The target is the PTS glucose transporter subunit IIA from Sporomusaceae bacterium SG130, and the binder is a 69-residue minibinder.

Target sequence: MFGLFSKKSQLLAPLDGSVIAIDQVPDAVFAQKTVGDGAAIADVTGDLVCAPADGSLEMVFHTNHAFVVKTTDELEVLVHIGINTVELKGQGFERLVEPGTAVKAGQPIIRIDRSVILGAGLSLVTPVVITNGALLSSLEAAVGKTVKAGQDMLLSYKQK

Starting binder sequence: QERERREEARRLLRIFLILVKHAIENKKSKPSTFEYFVRELLESARELPDDEENKELRREVREVVEELR

Here is the predicted structure of the unmutated complex.
């Protein structure tokens, strides 16, 4: 039913937490939209980082702190877990799905150990950005909402 | 399909470049971490044809790899 009446599509929250505007991310590369427009998850409370949409897992960084899903409608969505978390060299991150695999919205991709990441003094704020935003005519984020991974909407969008 | 796949490959490579440059600038990444990025960058660049359309991006990859040495 949902797909029959929607002019807008959506990306689900990949992680439990609260939604903040992308310009509130404590890292200029994300906040200035250098990588793309989107939103971020703050106040992270979950340990599973999920696919934000049906599609293909195009890339997972060797250190397992970020991944890219290509959605069935051709968006490239980067989920970057935490800030400066490449420094952990994979500690606190467990890859659950290999790149090249078809994925479903809400499917766990990475398991994290929040105590390892926080213990290293790093932020868990997780940007979720669309890297090919030229395809979009609108993008709206659920800023201020508390969200559950794979269940609640993070971003709604319309393609040109 | 071939043009669409090339465009995807270029976008992914640009994402890698941005994030690697960011990690370098922050001086928080160790050399061993960069070895993974170097391999990934070189393998991704090989997916692109060696032509005029991809010349600039292939040059940028080489420059970042040289900085990581």
């Amino acid at each position: 039913m949902f797909g029959l009446f929607s002019k807008k599509s959506q990306l689900l929250a990949p992680l439990d937490g609260s939604v903040i505007a992308i310009d509130q991310v404590p890292d200029a590369v994300f906040a200035q939209k250098t990588v793309g427009d989107g939103a971020a998850i703050a106040d992270v409370t979950g340990d599973l980082v999920c696919a934000p949409a049906d599609g293909s897992l195009e890339m997972v960084f060797h250190t397992n702190h970020a991944f890219v899903v290509k959605t069935t409608d051709e968006l490239e969505v980067l989920v970057h877990i935490g800030i400066n978390t490449v420094e952990l060299k994979g500690q606190g991150f467990e890859r659950l799905v290999e790149p090249g695999t078809a994925v479903k919205a809400g499917q766990p991709i990475i398991r994290i150990d929040r105590s390892v990441i926080l213990g290293a003094g790093l932020s868990l704020v997780t940007p979720v950005v669309i890297t090919n935003g030229a395809l979009l005519s609108s993008l709206e984020a659920a800023v201020g909402k508390t969200v559950k991974a794979g269940q609640d909407m993070l971003l709604s969008y319309k393609q040109k | 399909q071939e043009r669409e796949r090339r465009e995807e490959a270029r976008r992914l490579l640009r994402i890698f470049l941005i994030l690697v440059k960011h990690a370098i600038e922050n001086k928080k990444s160790k050399p061993s971490t960069f070895e993974y990025f170097v391999r990934e960058l070189l393998e991704s660049a090989r997916e692109l044809p060696d032509d005029e359309e991809n010349k600039e991006l292939r040059r940028e990859v080489r420059e970042v790899v040289e900085e990581l040495r």

The structures and the binding changes described here are computed by a model; none of them has been measured.

### Trial 1: Thr33Ser

Should the binder carry Thr33Ser, its affinity for the target is predicted to hold roughly steady. The template therefore stays as it is. Binder residue 33 sits in helix 2, where the threonine packs against Lys89 of the target. The serine makes only glancing contact with target His62 and Val86. Nearby, binder Phe37 picks up packing on His62, while binder Arg39 loses its hydrogen bond to that same histidine. Serine keeps the hydroxyl and drops only a methyl group, so a small effect is plausible.

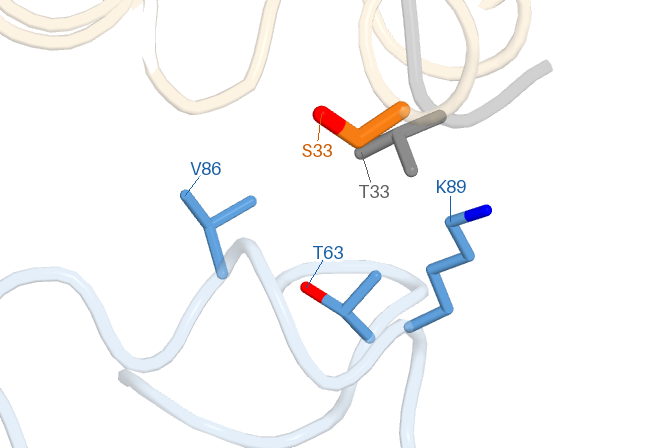
Close-up of Thr33Ser, with the old side chain in gray, the new one in orange and target residues Thr63, Val86 and Lys89 in blue. Here and below, any dashes link polar atoms that lie close in one sampled model; only those that persist from model to model count as bonds in the text.

### Trial 2: Glu4His + Leu19Gln

Engineered into the template, the Glu4His + Leu19Gln pair is predicted to loosen binding to the target, and the template is kept. Both positions are in helix 1. Glu4 has no steady contact with the target to lose. Leu19 does: it packs on Phe30, Phe61 and His80 of the target. The model does not place the mutant reliably, so no new contacts can be read for His4 or Gln19. A likely reason for the loss is that glutamine brings a polar group to a spot where leucine meets two phenylalanines, although the pair was not tested separately.

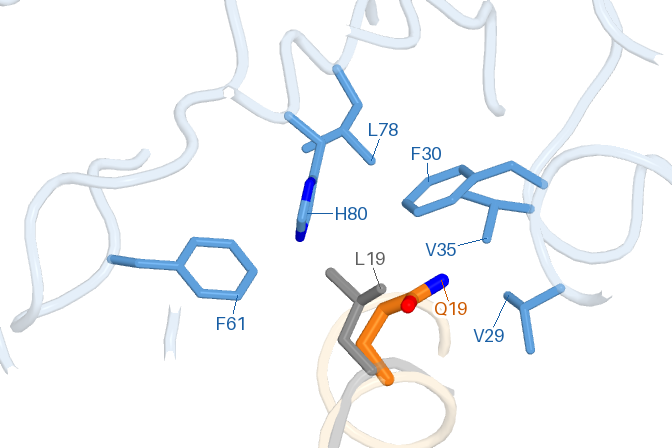
Close-up of Leu19Gln, with the mutant laid onto the earlier design's pose, beside target residues Phe30, Phe61 and His80.

### Trial 3: Lys30Pro

Put simply, Lys30Pro is predicted to make this binder stick to the target less tightly, so the template does not change. Residue 30 lies in the loop between the binder's two helices, and the lysine makes no steady contact with the target. The proline's position in the complex is uncertain. Contacts therefore do not explain the drop. Proline does restrict the backbone, and the loop of this particular template may not accommodate that well.

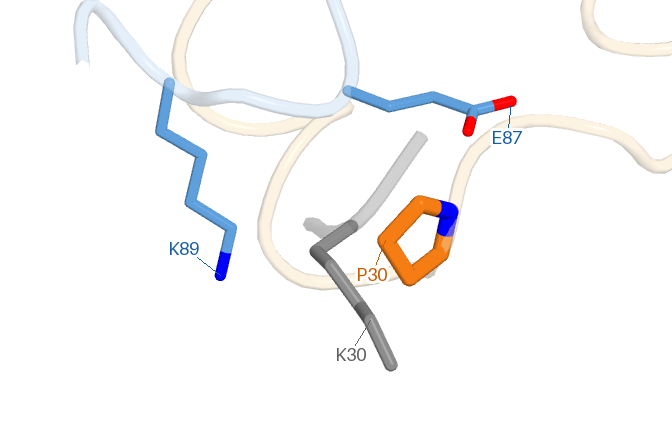
Close-up of Lys30Pro in the binder's loop, with target residues Glu87 and Lys89.

### Trial 4: Arg11Gly + Ile15Val + Leu19Phe

The binder bearing Arg11Gly + Ile15Val + Leu19Phe is expected to underperform the template, which carries forward unchanged. All three positions are on helix 1. In the template, Arg11 forms a salt bridge with target Glu76 and packs on Asn132, Ile15 packs on Thr131, and Leu19 packs on Phe30, Phe61 and His80. The mutant has no dependable modelled pose, so the fate of each contact is unknown. Glycine has no side chain with which to replace the arginine's charge, which may account for part of the loss. The three mutations cannot be separated.

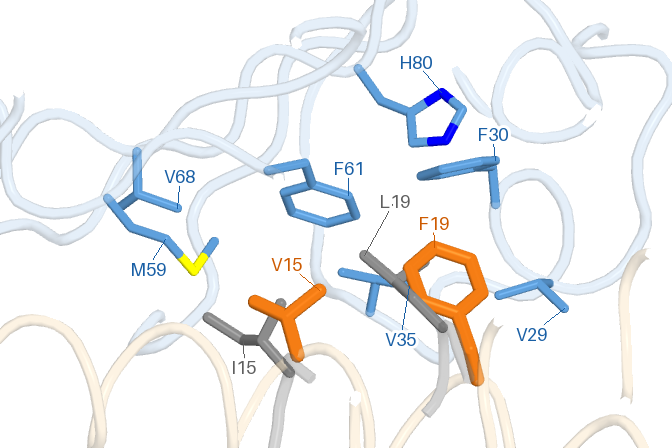
Close-up of Leu19Phe and Ile15Val, with target residues Phe30, Phe61, Val68 and His80 among those drawn.

### Trial 5: Ile15Leu + Lys30Ile + Ser32Tyr

A note on Ile15Leu + Lys30Ile + Ser32Tyr: predicted binding goes down, and the template stays. Ile15, in helix 1, packs on target Thr131. Lys30 in the loop and Ser32 at the start of helix 2 have no steady target contacts. The model gives no trustworthy placement for the new side chains, so the contacts leave the result unexplained. Leucine is the same size as isoleucine but branches differently, while the other two mutations put larger or greasier groups where the template has polar ones. Any of the three could be responsible.

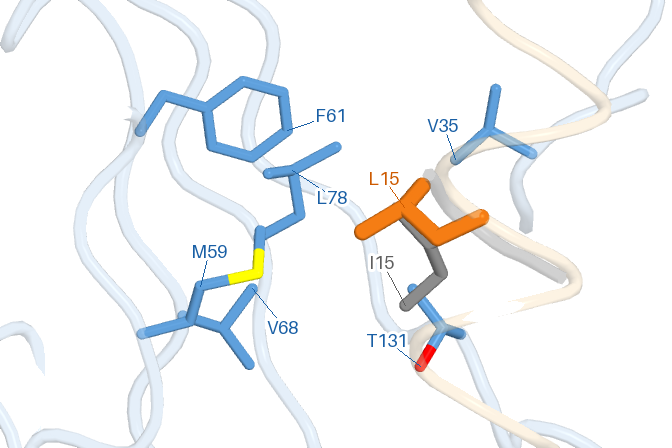
Close-up of Ile15Leu, with target residues Val35, Phe61, Val68 and Thr131 among those drawn.

### Trial 6: Glu40Asp

Should the binder carry Glu40Asp, its affinity for the target is predicted to stay about level, and the template is retained. Residue 40 is in helix 2, where the glutamate both hydrogen-bonds to and packs on target His62. The aspartate does the same. The one recorded loss is elsewhere, as binder Phe16 no longer packs on target Met59. Aspartate keeps the acid on a shorter side chain, which probably explains why so little changes.

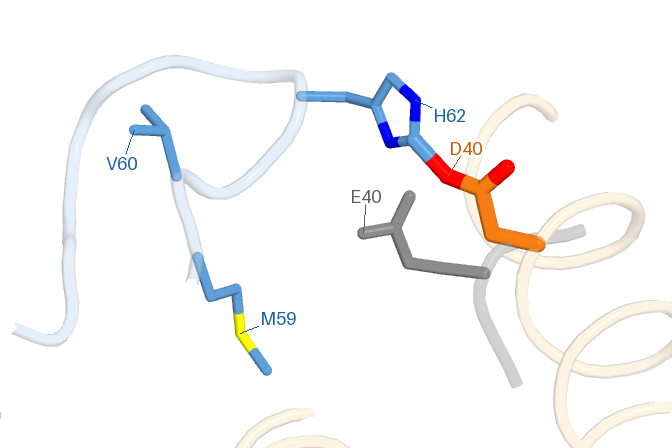
Close-up of Glu40Asp, with target residues Met59, Val60 and His62.

### Trial 7: Phe37Tyr

Engineered into the template, the Phe37Tyr mutation is predicted to loosen binding to the target, leaving the template in place. Phe37 is in helix 2 and packs on Phe61 and Val86 of the target. The tyrosine is not confidently positioned, so its contacts are unknown. The mutation keeps the aromatic ring and adds a hydroxyl, and that extra polar group may be poorly served in a largely hydrophobic spot, at least in this template.

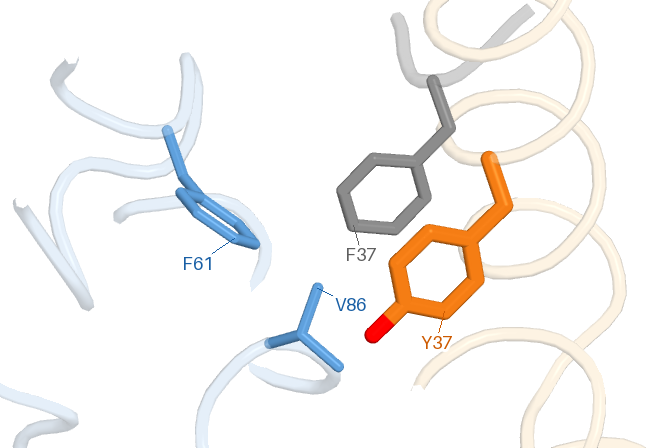
Close-up of Phe37Tyr, with target residues Phe61 and Val86.

### Trial 8: Arg39Tyr + Glu40Asp

Put simply, Arg39Tyr + Glu40Asp is predicted to make this binder stick to the target more tightly, and the double mutant becomes the new template. Both positions are in helix 2 and face target His62. Arg39 and Glu40 each hydrogen-bond to that histidine; Tyr39 and Asp40 pack on it instead. Around them, binder Ser29 and the backbone of Lys30 gain hydrogen bonds to target Glu87, and Thr33 now packs on Val86. Phe37 gives up its packing on Phe61. Since Glu40Asp alone is about neutral, Tyr39 is the likelier source of the gain, perhaps because its aromatic ring suits the histidine, but the two may also work together.

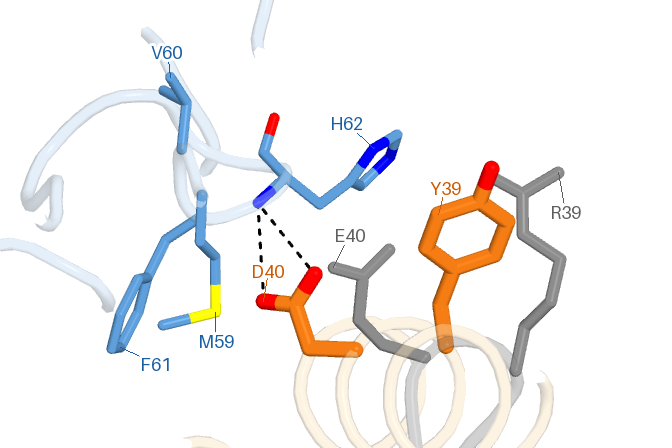
Close-up of Glu40Asp and Arg39Tyr, with target residues Met59, Val60, Phe61 and His62.

### Trial 9: Asp40Gly

The binder bearing Asp40Gly is expected to fall far short of the template, so Asp40 stays. In the template this helix 2 aspartate packs on target His62. The mutant's pose is not reliable enough to show what replaces that contact. Glycine removes the whole side chain, acid included, and also tends to weaken helices; either effect could contribute to so large a predicted loss from a single mutation.

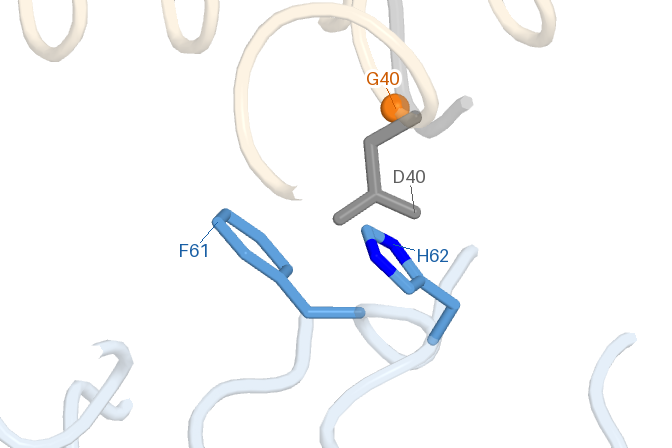
Close-up of Asp40Gly, with target residues Phe61 and His62.

### Trial 10: Glu8Lys + Phe16Leu + Leu19Glu

A note on Glu8Lys + Phe16Leu + Leu19Glu: predicted binding goes down steeply, and the template is unchanged. These are all helix 1 positions. Glu8 forms a salt bridge with target Lys70, although target Glu58, Glu74 and Glu76 are also close by. Phe16 packs on Met59 and Phe61, and Leu19 on Phe30 and Phe61. No new contacts can be read with confidence. The most plausible problem is charge: Lys8 would face Lys70 with a like charge, and Glu19 would put an acid among phenylalanines. How the loss divides among the three is unknown.

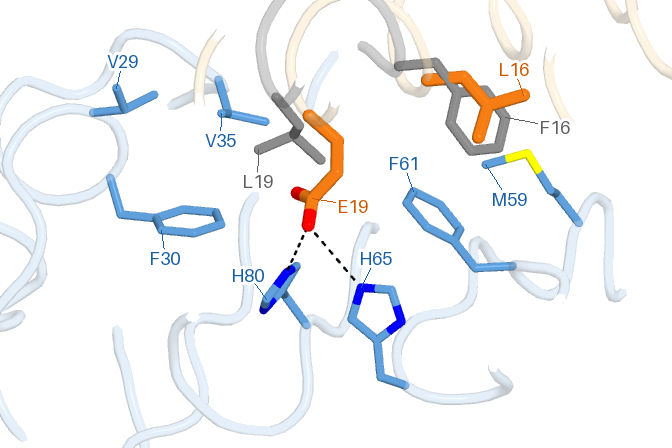
Close-up of Leu19Glu and Phe16Leu, with target residues Phe30, Met59, Phe61 and His80 among those drawn.

### Trial 11: Ile15Glu + Phe16Leu + Asp40Glu

Should the binder carry Ile15Glu + Phe16Leu + Asp40Glu, its affinity for the target is predicted to fall sharply. The template holds. In helix 1, Ile15 packs on target Thr131 and Phe16 on Met59 and Phe61; in helix 2, Asp40 packs on His62. The mutant side chains have no firm modelled positions. Exchanging a greasy isoleucine for a charged glutamate is the most drastic of the three changes and may weigh heavily, but the trial does not isolate it.

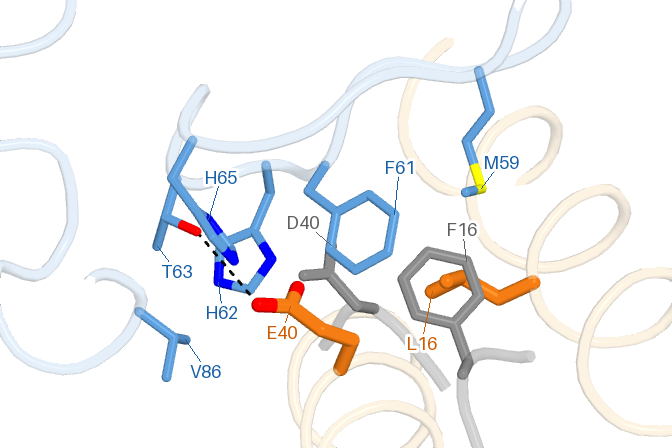
Close-up of Asp40Glu and Phe16Leu, with target residues Met59, Phe61, His62 and Val86 among those drawn.

### Trial 12: Glu8Gln + Ile18Ala + Ser29Ala

Engineered into the template, the Glu8Gln + Ile18Ala + Ser29Ala combination is predicted to loosen binding to the target, and the template remains. In helix 1, Glu8 has its salt bridge with target Lys70, while Ile18 only grazes Val29, Thr34 and Val35. In the loop, Ser29 hydrogen-bonds to target Glu87. The mutant's own contacts are unclear. Still, neutral glutamine cannot form a salt bridge, and alanine's side chain cannot hydrogen-bond, so two polar links are probably lost together.

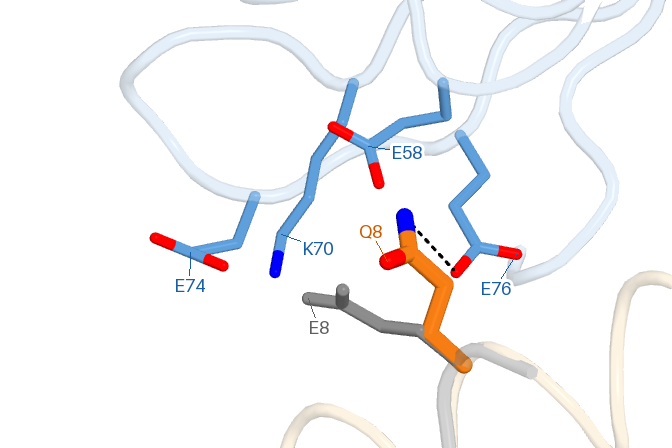
Close-up of Glu8Gln, with target residues Glu58, Lys70, Glu74 and Glu76.

### Trial 13: Glu8Tyr + Ile15Tyr + Thr33Asn

Put simply, Glu8Tyr + Ile15Tyr + Thr33Asn is predicted to make this binder stick to the target much less tightly. The template is kept. Glu8 and Ile15 occupy helix 1, contacting target Lys70 and Thr131 respectively. Thr33, in helix 2, packs on Val86 and Glu87 and hydrogen-bonds to Glu87. The model cannot settle the new side chains. Two bulky tyrosines replacing smaller residues may not fit, and Tyr8 also lacks the charge that pairs with Lys70; the shares remain unresolved.

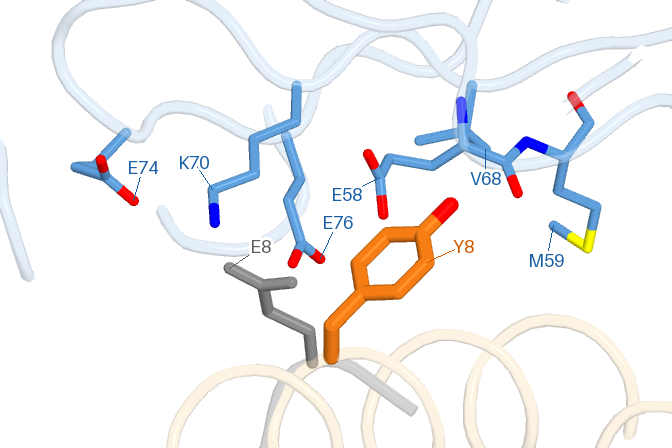
Close-up of Glu8Tyr, with the mutant laid onto the earlier design's pose, beside target residues Glu58, Lys70, Glu74 and Glu76.

### Trial 14: Phe16Ile + Thr33Ser + Phe37Tyr

The binder bearing Phe16Ile + Thr33Ser + Phe37Tyr is predicted to outperform the template and replaces it. Ile16, in helix 1, keeps the phenylalanine's packing on target Met59 and Phe61. In helix 2, Ser33 still packs on Glu87 but loses threonine's hydrogen bond and its contact with Val86, while Tyr37 packs on both Phe61 and Val86, where Phe37 had only Val86. Asp40 gains packing on Met59, and the hydrogen bonds from Ser29 and the Lys30 backbone to Glu87 disappear. The gain may come from better hydrophobic packing, but no single mutation can claim it. Phe37Tyr looked unfavorable alone in the starting design, so its effect seems to depend on its surroundings.

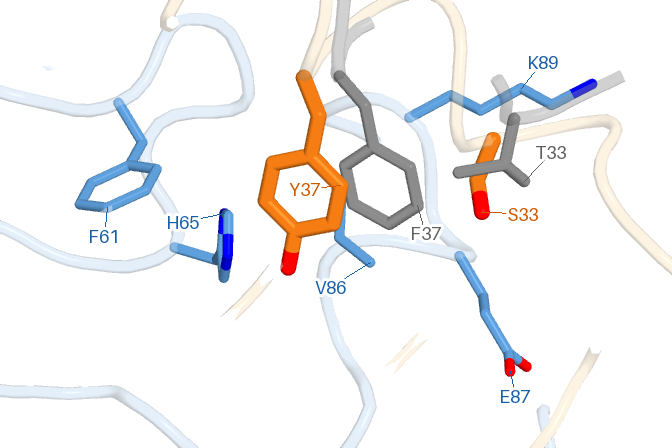
Close-up of Thr33Ser and Phe37Tyr, with target residues Phe61, Val86, Glu87 and Lys89 among those drawn.

### Trial 15: Lys30Pro

A note on Lys30Pro, now in the updated template: predicted binding goes up by a large margin, and the mutant becomes the new template. Neither Lys30 nor Pro30 has a steady target contact of its own. The changes are in its neighbors: Ser29 hydrogen-bonds to target Glu87, Phe34 packs on Glu87, and Glu35 forms a salt bridge with Lys89. Proline's stiffer backbone may help hold the loop and the start of helix 2 in a favorable arrangement. Why the same mutation scores poorly in the starting design is not clear from the contacts.

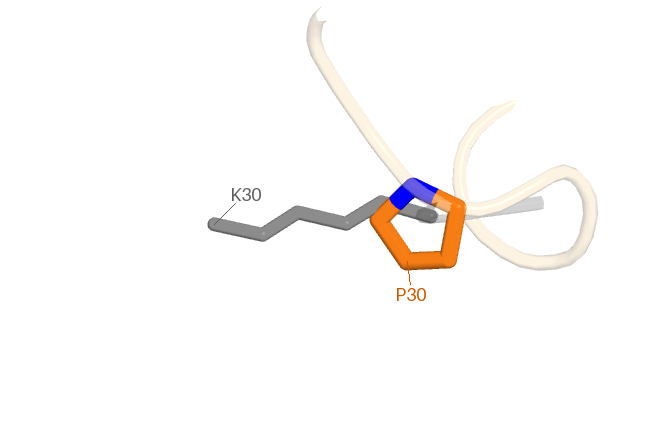
Close-up of Lys30Pro in the binder's loop, where no target residue is close enough to be drawn.

### Trial 16: Phe34His

Should the binder carry Phe34His, its affinity for the target is predicted to fall, and the template stands. Phe34, in helix 2, packs on Val86 and Glu87 of the target. His34 only brushes Val86 and loses Glu87. Histidine is smaller and more polar than phenylalanine, which probably makes it a weaker partner for the valine.

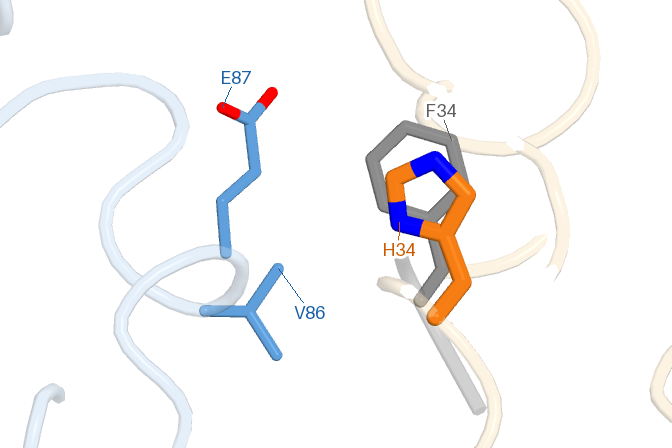
Close-up of Phe34His, with target residues Val86 and Glu87.

### The final design

The best design overall is the Lys30Pro mutant from Trial 15. It differs from the starting binder by Phe16Ile, Lys30Pro, Thr33Ser, Phe37Tyr, Arg39Tyr and Glu40Asp, and its predicted binding is far stronger.

Final binder sequence: QERERREEARRLLRIILILVKHAIENKKSPPSSFEYYVYDLLESARELPDDEENKELRREVREVVEELR

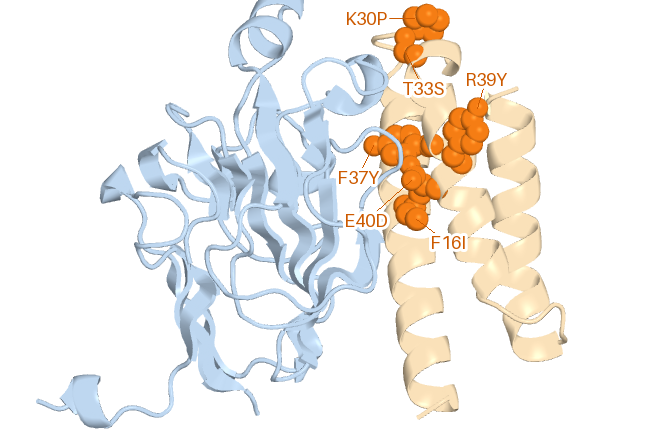
The whole final complex, with the target in pale blue, the binder in pale orange and the side chains that differ from the start as orange spheres.

### What this target wants from a binder

The predictions favor a greasy helix 1 face. Leu19 belongs against target Phe30 and Phe61, and Ile15 near Thr131; every replacement tried at either position accompanies a loss, though always alongside other mutations. At position 16, isoleucine keeps the contacts with Met59 and Phe61. Leucine appears only in poor combinations, so its own effect is unknown.

At the edge of that face, an acid at position 8 to pair with target Lys70 and a base at position 11 to pair with Glu76 look worth keeping, with the same caution about combined mutations.

On helix 2, the predictions favor an aromatic residue at 34 against Val86, an aromatic at 37 against Phe61 and Val86, and tyrosine at 39 beside His62. Position 40 needs a side chain, preferably a short acid: aspartate packs on His62 and, in the final design, hydrogen-bonds to its backbone. Glycine there is the clearest single change to avoid.

The loop matters too. Ser29 can reach Glu87, and proline at 30 is favored in the final setting but not in the original one. That reversal, like the one at position 37, is a reason to retest a rejected mutation once its surroundings change. Above all, avoid placing charged or polar groups against the target's phenylalanines.